Designing a minibinder against a bacterial tyrosine phosphatase domain protein

The target is a bacterial tyrosine specific protein phosphatases domain-containing protein.

Target sequence: MPGADVDAWLAKVKATGIRSIICLLADDQLHLYDDLPGGLLSYYRAAGFIVEHVPARDHQHPPLTQKHLDEIWRAYQSFPKPVLVHCSAGIDRTGRAIDHIRRQLGVTS

Starting binder: RRRLRRLLRALLDMLDAFPLDEGVTVAVAFAGEPVPPEAFPGESTEVAETPAGRRVTVTFSEVGDQLFASLRVR

Modelled complex:
Amino acid sequence: MPGADVDAWLAKVKATGIRSIICLLADDQLHLYDDLPGGLLSYYRAAGFIVEHVPARDHQHPPLTQKHLDEIWRAYQSFPKPVLVHCSAGIDRTGRAIDHIRRQLGVTS
Amino acid sequence: RRRLRRLLRALLDMLDAFPLDEGVTVAVAFAGEPVPPEAFPGESTEVAETPAGRRVTVTFSEVGDQLFASLRVR
């Protein structure tokens, strides 16, 4: 994936008003971007986003551990909103993260 | 209602631009007042199509005055 594709995506992310990113991509998925100077997360930060990386391997059961969930919740609490949480296709790590955040906020679904 | 449709369009555009070929699951947590909707007391799920023709499952849910949007490529 060339850097121009990443720049285009980040322009769209910025257009939604997002201020912060919690990236759940596993380290092996981030290595797909090793051709970018400093890697994917460096591009996020250079675009002005506050970034937390909580790497979570795909196809795990449970999809996120309690350690992952605690880290995600801590980042959400301190990060400027709106916050983007993203992973890749596969087992829905992002959905589990959002469910956890909603429950921590005292949510009824 | 016009704000929610604009938000959905922006999220679909964002998803089309994601740089992984396998697709992406994204969720956006808004704090404050992006849309204080009475229309969705709980959770709603629908299928939408991005401009590039990708089919996505979109789930909106609410906590107080906060909107959560999740998009999963089918």

Every structure and every effect on binding described here comes from computation, not experiment.

1. The first design has alanine in place of the binder's Val24, serine in place of Thr25 and isoleucine in place of Glu62. Val24 grazes the target's His86 to Ala89, strand residue Thr25 rests on its Cys87 and Thr94, and Glu62 skims its Arg102. The combination is predicted to improve binding and becomes the current lead. Ser25 keeps the backbone pairing with Cys87 and adds a hydrogen bond to the target's Asp92, a possible contributor, though no replacement is isolated.

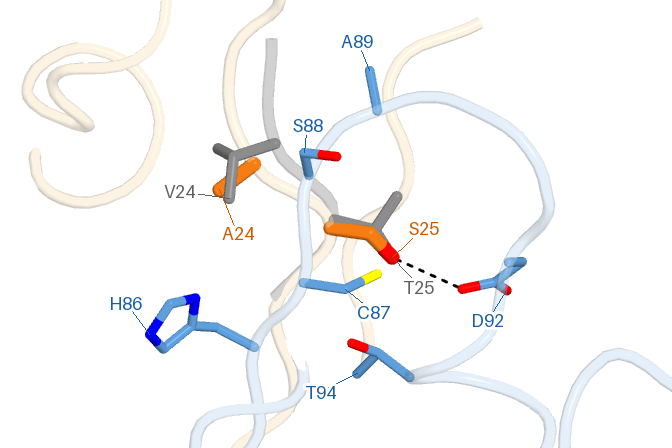
Serine in place of Thr25 and alanine in place of Val24 beside the target's Cys87, Asp92 and Thr94, with old side chains gray, new ones orange and target residues blue. Here and below, any dashes link polar atoms that lie close in one sampled model; the text follows the consensus of the predictions, so the two can differ.

2. Next come glycine in place of Ala17, leucine in place of Phe18 and tryptophan in place of Glu22. Helical Ala17 meets the target's Trp9 and Lys12, loop residue Phe18 its Trp9 and His86, and Glu22 just reaches its Ala89. Predicted binding is essentially unchanged, so the current lead stays. Trp22 settles against the target's Trp9, Leu25, Tyr33 and His86, perhaps offsetting contacts lost at the other two positions.

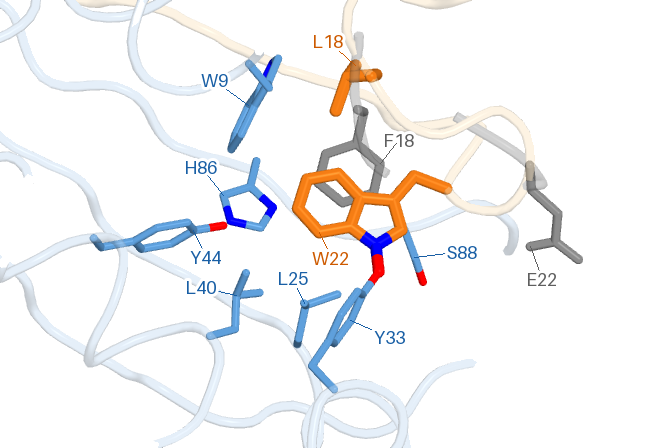
Tryptophan in place of Glu22 and leucine in place of Phe18 near the target's Trp9, Tyr33 and His86.

3. This design puts leucine in place of Ala17, isoleucine in place of Ala24 and histidine in place of Phe30. The alanines lie by the target's Trp9 and Cys87 respectively, and Phe30 leans on its Pro82. The set is expected to hurt. The binder shifts, Leu17 and Ile24 find contacts, and His30 has no stable partner. Added bulk or the lost proline contact could be responsible.

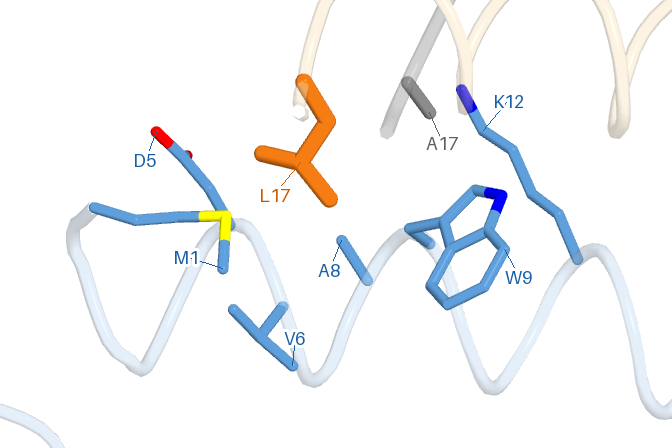
Leucine in place of Ala17 near the target's Asp5, Trp9 and Lys12.

4. Glutamine goes in place of Pro34, a loop residue with no lasting target contact. The result is a predicted gain, and this becomes the current lead. Gln34 hydrogen bonds to the backbone of the target's Lys81 and lies against Pro82, probably helped by a reach and a donor group that proline lacks.

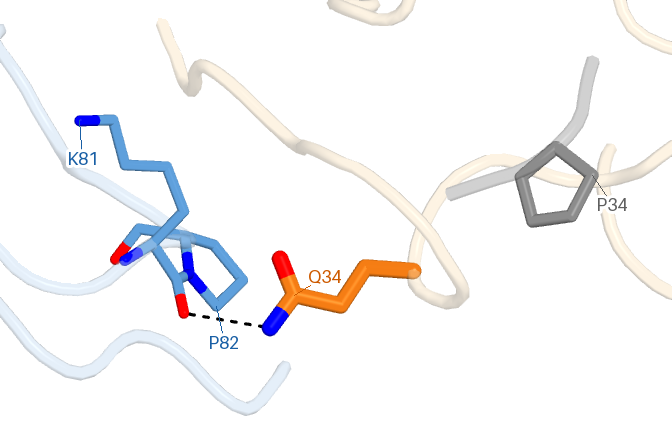
Glutamine in place of Pro34 by the target's Lys81 and Pro82, with the old binder overlaid on the new pose.

5. Here we have leucine in place of Ala10, leucine in place of Val26 and aspartate in place of Ala31. Ala10 brushes the target's Thr16, Val26 sits on its Leu84 and His86, and Ala31 meets its Lys81. The predicted effect is neutral, and nothing is kept. Leu26 also reaches the target's Trp9, suggesting room for a larger hydrophobic group, while Asp31 touches Lys81 without forming a salt bridge.

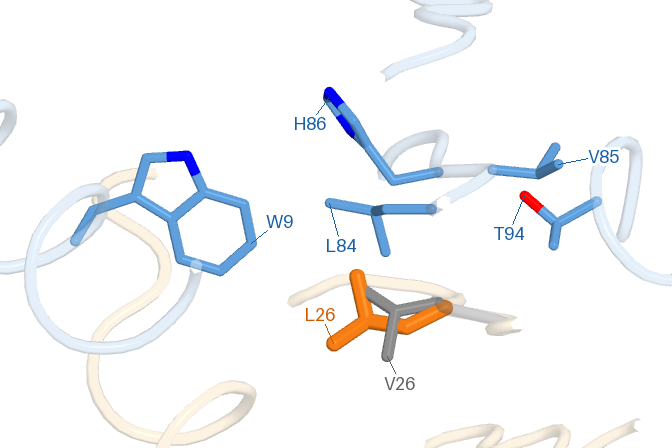
Leucine in place of Val26 among the target's Trp9, Leu84 and His86.

6. Leucine in place of Phe18 comes with glycine in place of Ala27 and lysine in place of Val28. Phe18 contacts the target's Trp9 and His86, Ala27 pairs with its Val85 backbone and touches Ile98, and Val28 meets its Ile18. The predicted loss is large. The strand slips: Gly27 pairs with the target's Cys87, displacing Ser25, and Lys28 forms a salt bridge with its Asp92. A flexible glycine and a charge at a hydrophobic site plausibly undermine the original register.

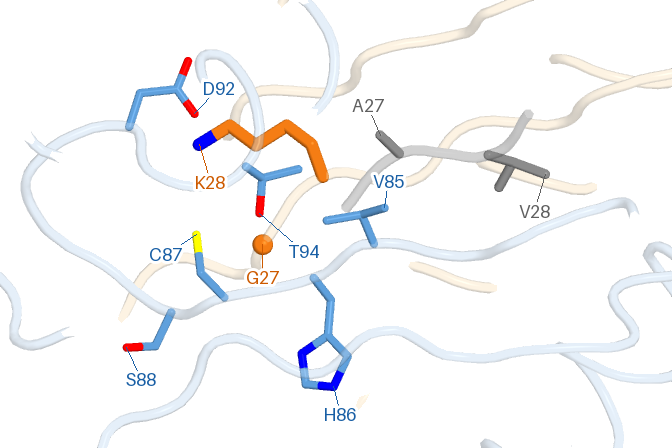
Lysine in place of Val28 and glycine in place of Ala27 near the target's Val85, Cys87 and Asp92, with the old binder overlaid on the new pose.

7. The replacements are phenylalanine in place of Leu7, serine in place of Ala10 and aspartate in place of Ser25. The two helix residues make little or no contact, whereas Ser25 hydrogen bonds to the target's Asp92. The design is predicted to weaken binding. Asp25 retains the backbone bonds but brings a negative charge close to Asp92, making repulsion the likeliest explanation.

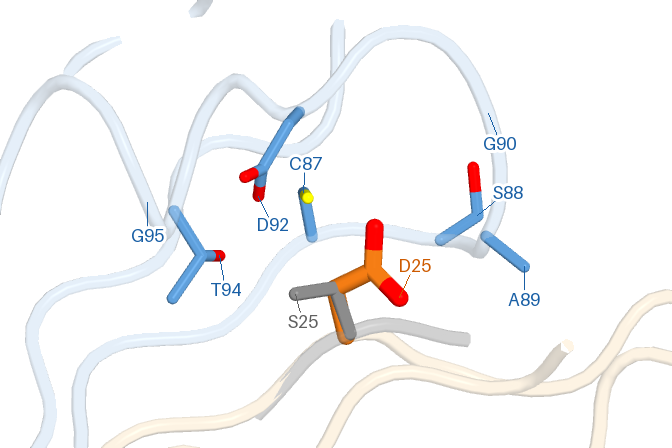
Aspartate in place of Ser25 beside the target's Cys87, Asp92 and Thr94.

8. Tyrosine goes in place of Ala24, which lightly touches the target's Ser88 and Ala89. This is expected to hurt. Tyr24 rests on Ala89, but the binder moves and its Met14 leaves the target's Lys12 and Val13. The ring is probably too bulky for the original arrangement.

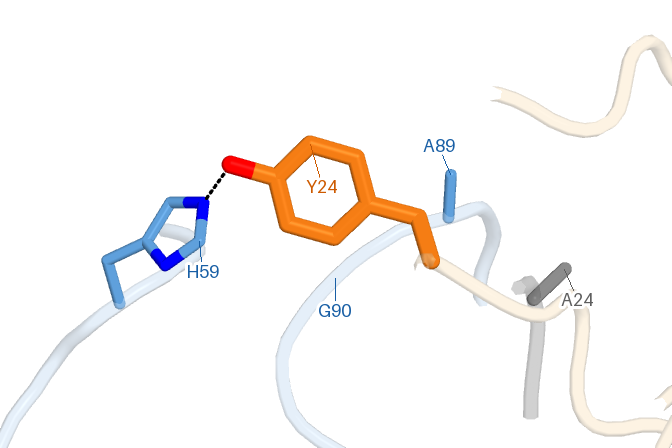
Tyrosine in place of Ala24 near the target's His59, Ala89 and Gly90, with the old binder overlaid on the new pose.

9. This design has isoleucine in place of Val28, lysine in place of Phe68 and valine in place of Ser70. Val28 contacts the target's Ile18, Phe68 nestles among its Tyr76, Ile98, Ile101, Arg102 and Leu105, and Ser70 skims Ile98. It is predicted to impair binding severely. Ile28 and Val70 add packing, but Lys68 hardly engages, so trading a ring for a charge on this largely hydrophobic surface is the probable cause.

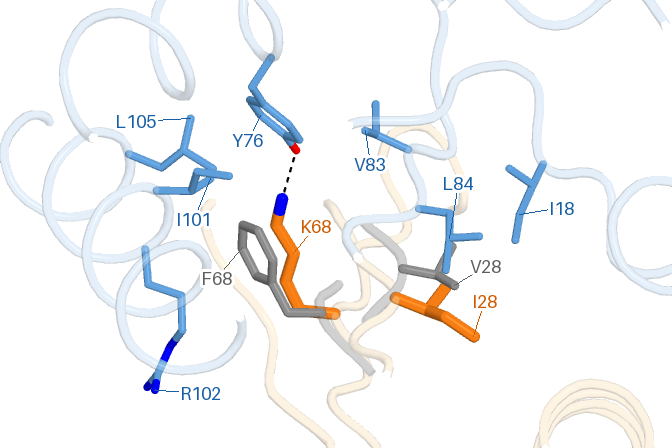
Lysine in place of Phe68 and isoleucine in place of Val28 near the target's Ile18, Tyr76, Ile101 and Leu105.

10. Isoleucine is tried in place of Phe18, whose ring lies against the target's Trp9 and His86. The outcome is a predicted loss. The new side chain only grazes Trp9, and both it and the binder's Val26 lose His86. Its branched shape may fit poorly in this loop.

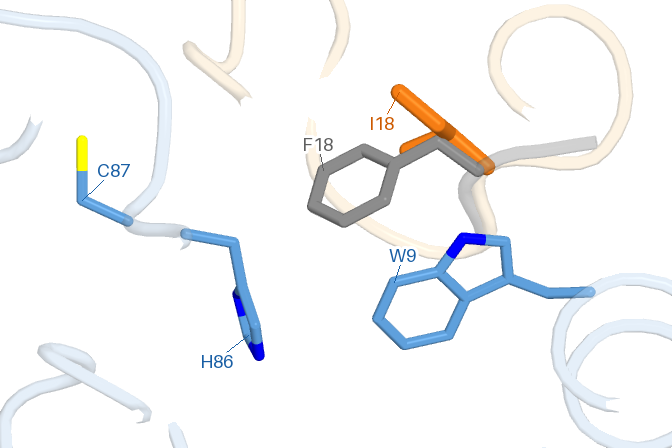
Isoleucine in place of Phe18 by the target's Trp9 and His86.

11. Now come phenylalanine in place of Leu20, aspartate in place of Glu22 and isoleucine in place of Ala69. Only Leu20 has steady partners, the target's Leu25 and Tyr33. The design is predicted to strengthen binding and becomes the current lead. Phe20 keeps both and adds the target's Trp9, Leu40 and His86. Asp22 and Ile69 make no lasting contact, so filling this aromatic-rich pocket is the likely benefit, though it is not tested alone.

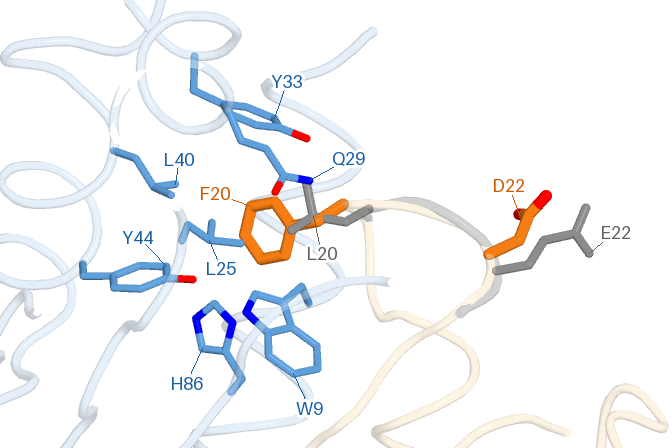
Phenylalanine in place of Leu20 and aspartate in place of Glu22 near the target's Trp9, Leu25, Tyr33 and His86.

12. Alanine in place of Phe18 joins alanine in place of Gly64 and valine in place of Gln66. Phe18 still meets the target's Trp9 and His86, Gly64 has no steady partner, and Gln66 hydrogen bonds to the target's Tyr76. Predicted binding holds level, and the current lead stands. Ala18 retains Trp9, and Val66 keeps a contact with the target's Leu105 but loses the hydrogen bond, which appears dispensable here.

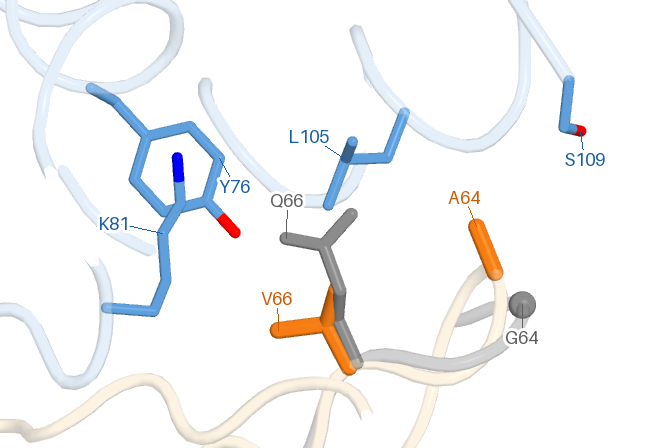
Valine in place of Gln66 and alanine in place of Gly64 near the target's Tyr76 and Leu105.

13. This design has valine in place of Ala24, threonine in place of Ser25 and valine in place of Ala31. Ala24 now lacks steady contact, Ser25 bonds to the target's Cys87, Asp92 and Thr94, and Ala31 touches its Lys81. No real change is predicted, and none is adopted. Val24 meets the target's Cys87 and Ser88, while Thr25 loses the Cys87 pairing but bonds to Asp92. Either small hydroxyl residue seems to serve.

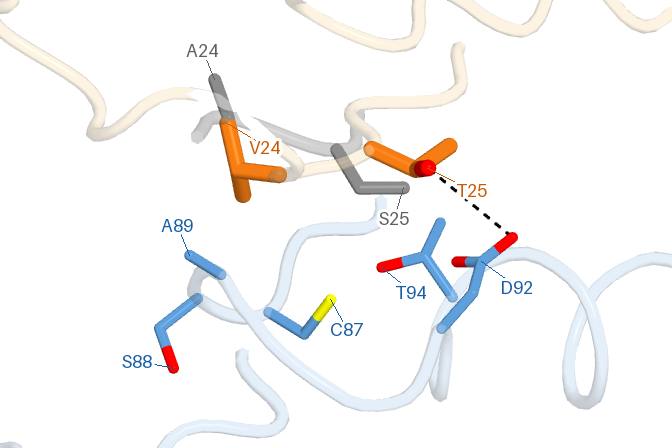
Threonine in place of Ser25 and valine in place of Ala24 by the target's Cys87, Ser88 and Asp92.

14. Alanine goes in place of Gly64 alone, at a loop position with no stable target contact. It is expected to make little difference and is not kept. The methyl group only brushes the target's Leu105 and Ser109, presumably too lightly to matter.

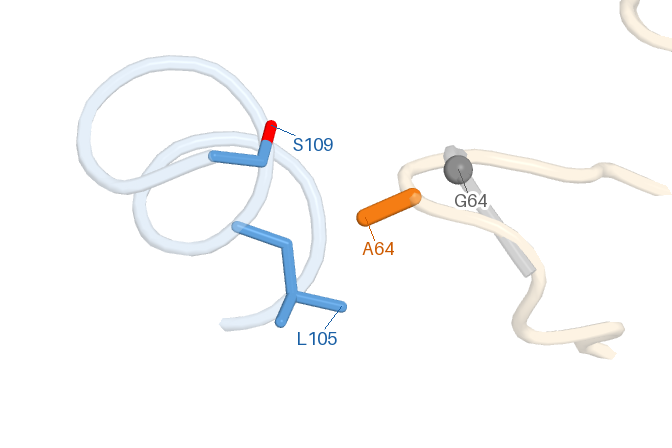
Alanine in place of Gly64 near the target's Leu105 and Ser109.

15. Glutamine is put in place of Val26, the strand residue resting on the target's Leu84 and His86. A large loss is predicted. The binder repositions, and Gln26 leaves both partners, just reaching the target's Ser88 and Ile91. Since leucine is tolerated in design 5, polarity seems a likelier problem than size.

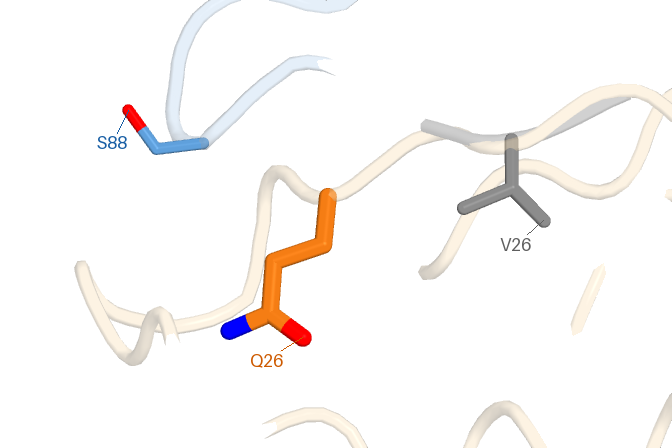
Glutamine in place of Val26 near the target's Ser88, with the old binder overlaid on the new pose.

16. Isoleucine goes in place of Phe30, which lies against the target's Pro82. This is predicted to weaken binding. Ile30 still touches Pro82, although packing is lost elsewhere, including between the binder's Gln34 and the target's Lys81. A flat ring may suit the proline better, but the contacts do not settle this.

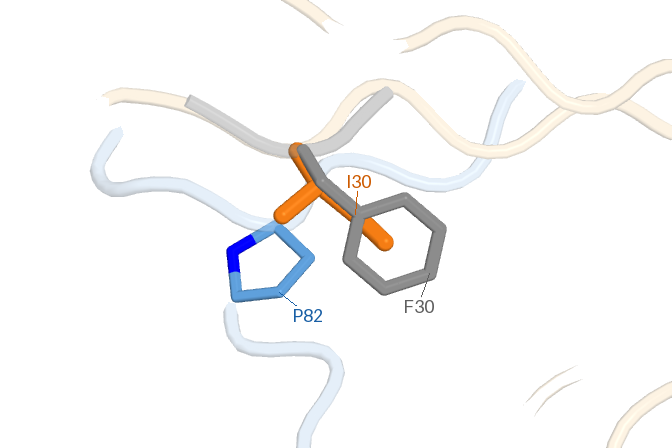
Isoleucine in place of Phe30 beside the target's Pro82.

17. The replacements are tyrosine in place of Met14, glutamine in place of Ala17 and lysine in place of Arg72. Met14 lies against the target's Trp9, Lys12 and Val13, Ala17 skims the same helix, and Arg72 bonds to its Asp92 and Gly90 backbone. Together they are expected to hurt badly. Tyr14 hydrogen bonds to the target's Tyr44, but the binder shifts and its Pro19 loses Trp9. Lys72 keeps only the Asp92 interactions. Crowding between the helices is plausible, though the replacements cannot be separated.

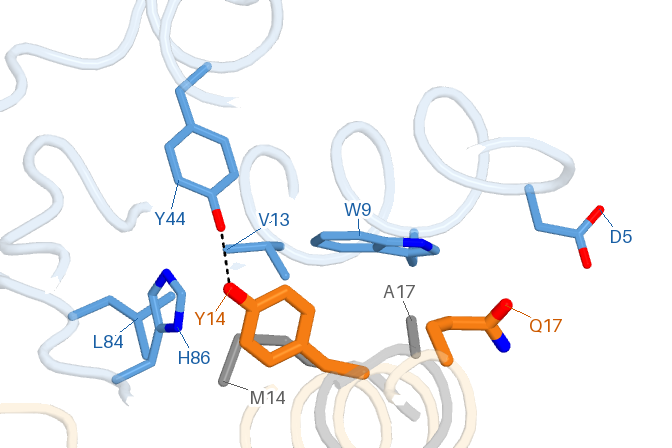
Tyrosine in place of Met14 and glutamine in place of Ala17 near the target's Trp9, Val13 and Tyr44, with the old binder overlaid on the new pose.

18. Alanine is tried alone in place of Phe18, which contacts the target's Trp9 and His86. Predicted binding is about the same, so the current lead remains. Ala18 keeps only Trp9. The binder's Phe20, absent when isoleucine was tried, touches both partners and may make this ring redundant.

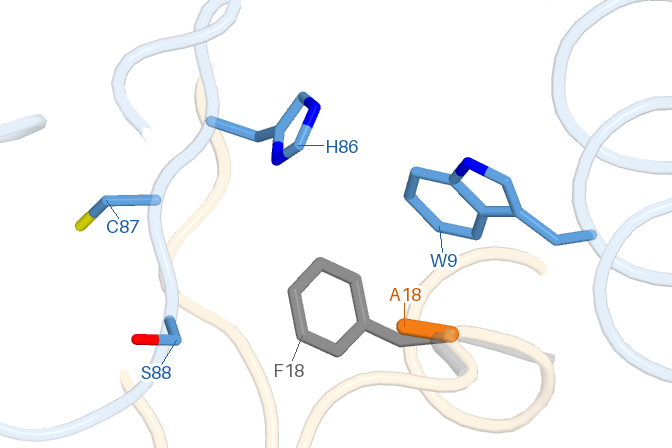
Alanine in place of Phe18 by the target's Trp9 and His86.

The best design overall is design 11, predicted to bind far better than the start, with a confidently modelled interface. It carries the replacements Phe20, Asp22, Ala24, Ser25, Gln34, Ile62 and Ile69.

Final binder: RRRLRRLLRALLDMLDAFPFDDGASVAVAFAGEQVPPEAFPGESTEVAETPAGRRVTVTFSIVGDQLFISLRVR

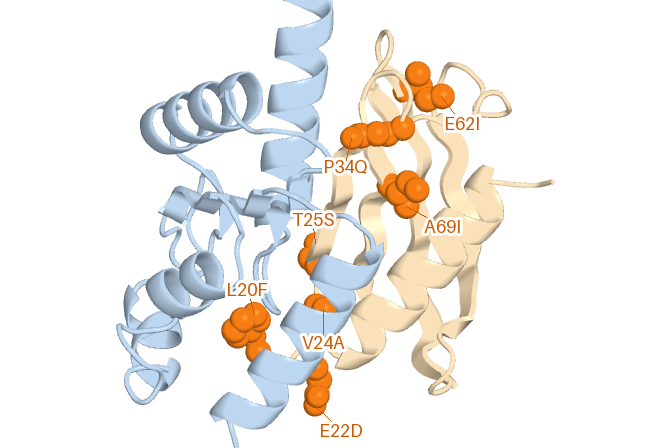
The final complex, with the target pale blue, the binder pale orange and side chains that differ from the start as orange spheres.

The predictions favor a binder strand, residues 25 to 29, paired with the target's backbone at Val83, Val85 and Cys87. It wants serine or threonine at 25 beside the target's Asp92, and hydrophobic residues at 26 and probably 28. Phenylalanine is favored at binder position 20 in the target's Trp9 and Tyr33 pocket, at 30 against its Pro82, and at 68 against its Ile98, Ile101 and Leu105. Glutamine at 34 usefully reaches the target's Lys81 backbone, while binder positions 18, 31, 64 and 66 allow some variation.

The predictions argue against a polar residue at binder position 26, tyrosine at 24 and isoleucine at 18 or 30. Less certainly, because the replacements came in groups, they disfavor a negative charge at 25, glycine at 27, lysine at 28 or 68, and extra bulk at 14 and 17.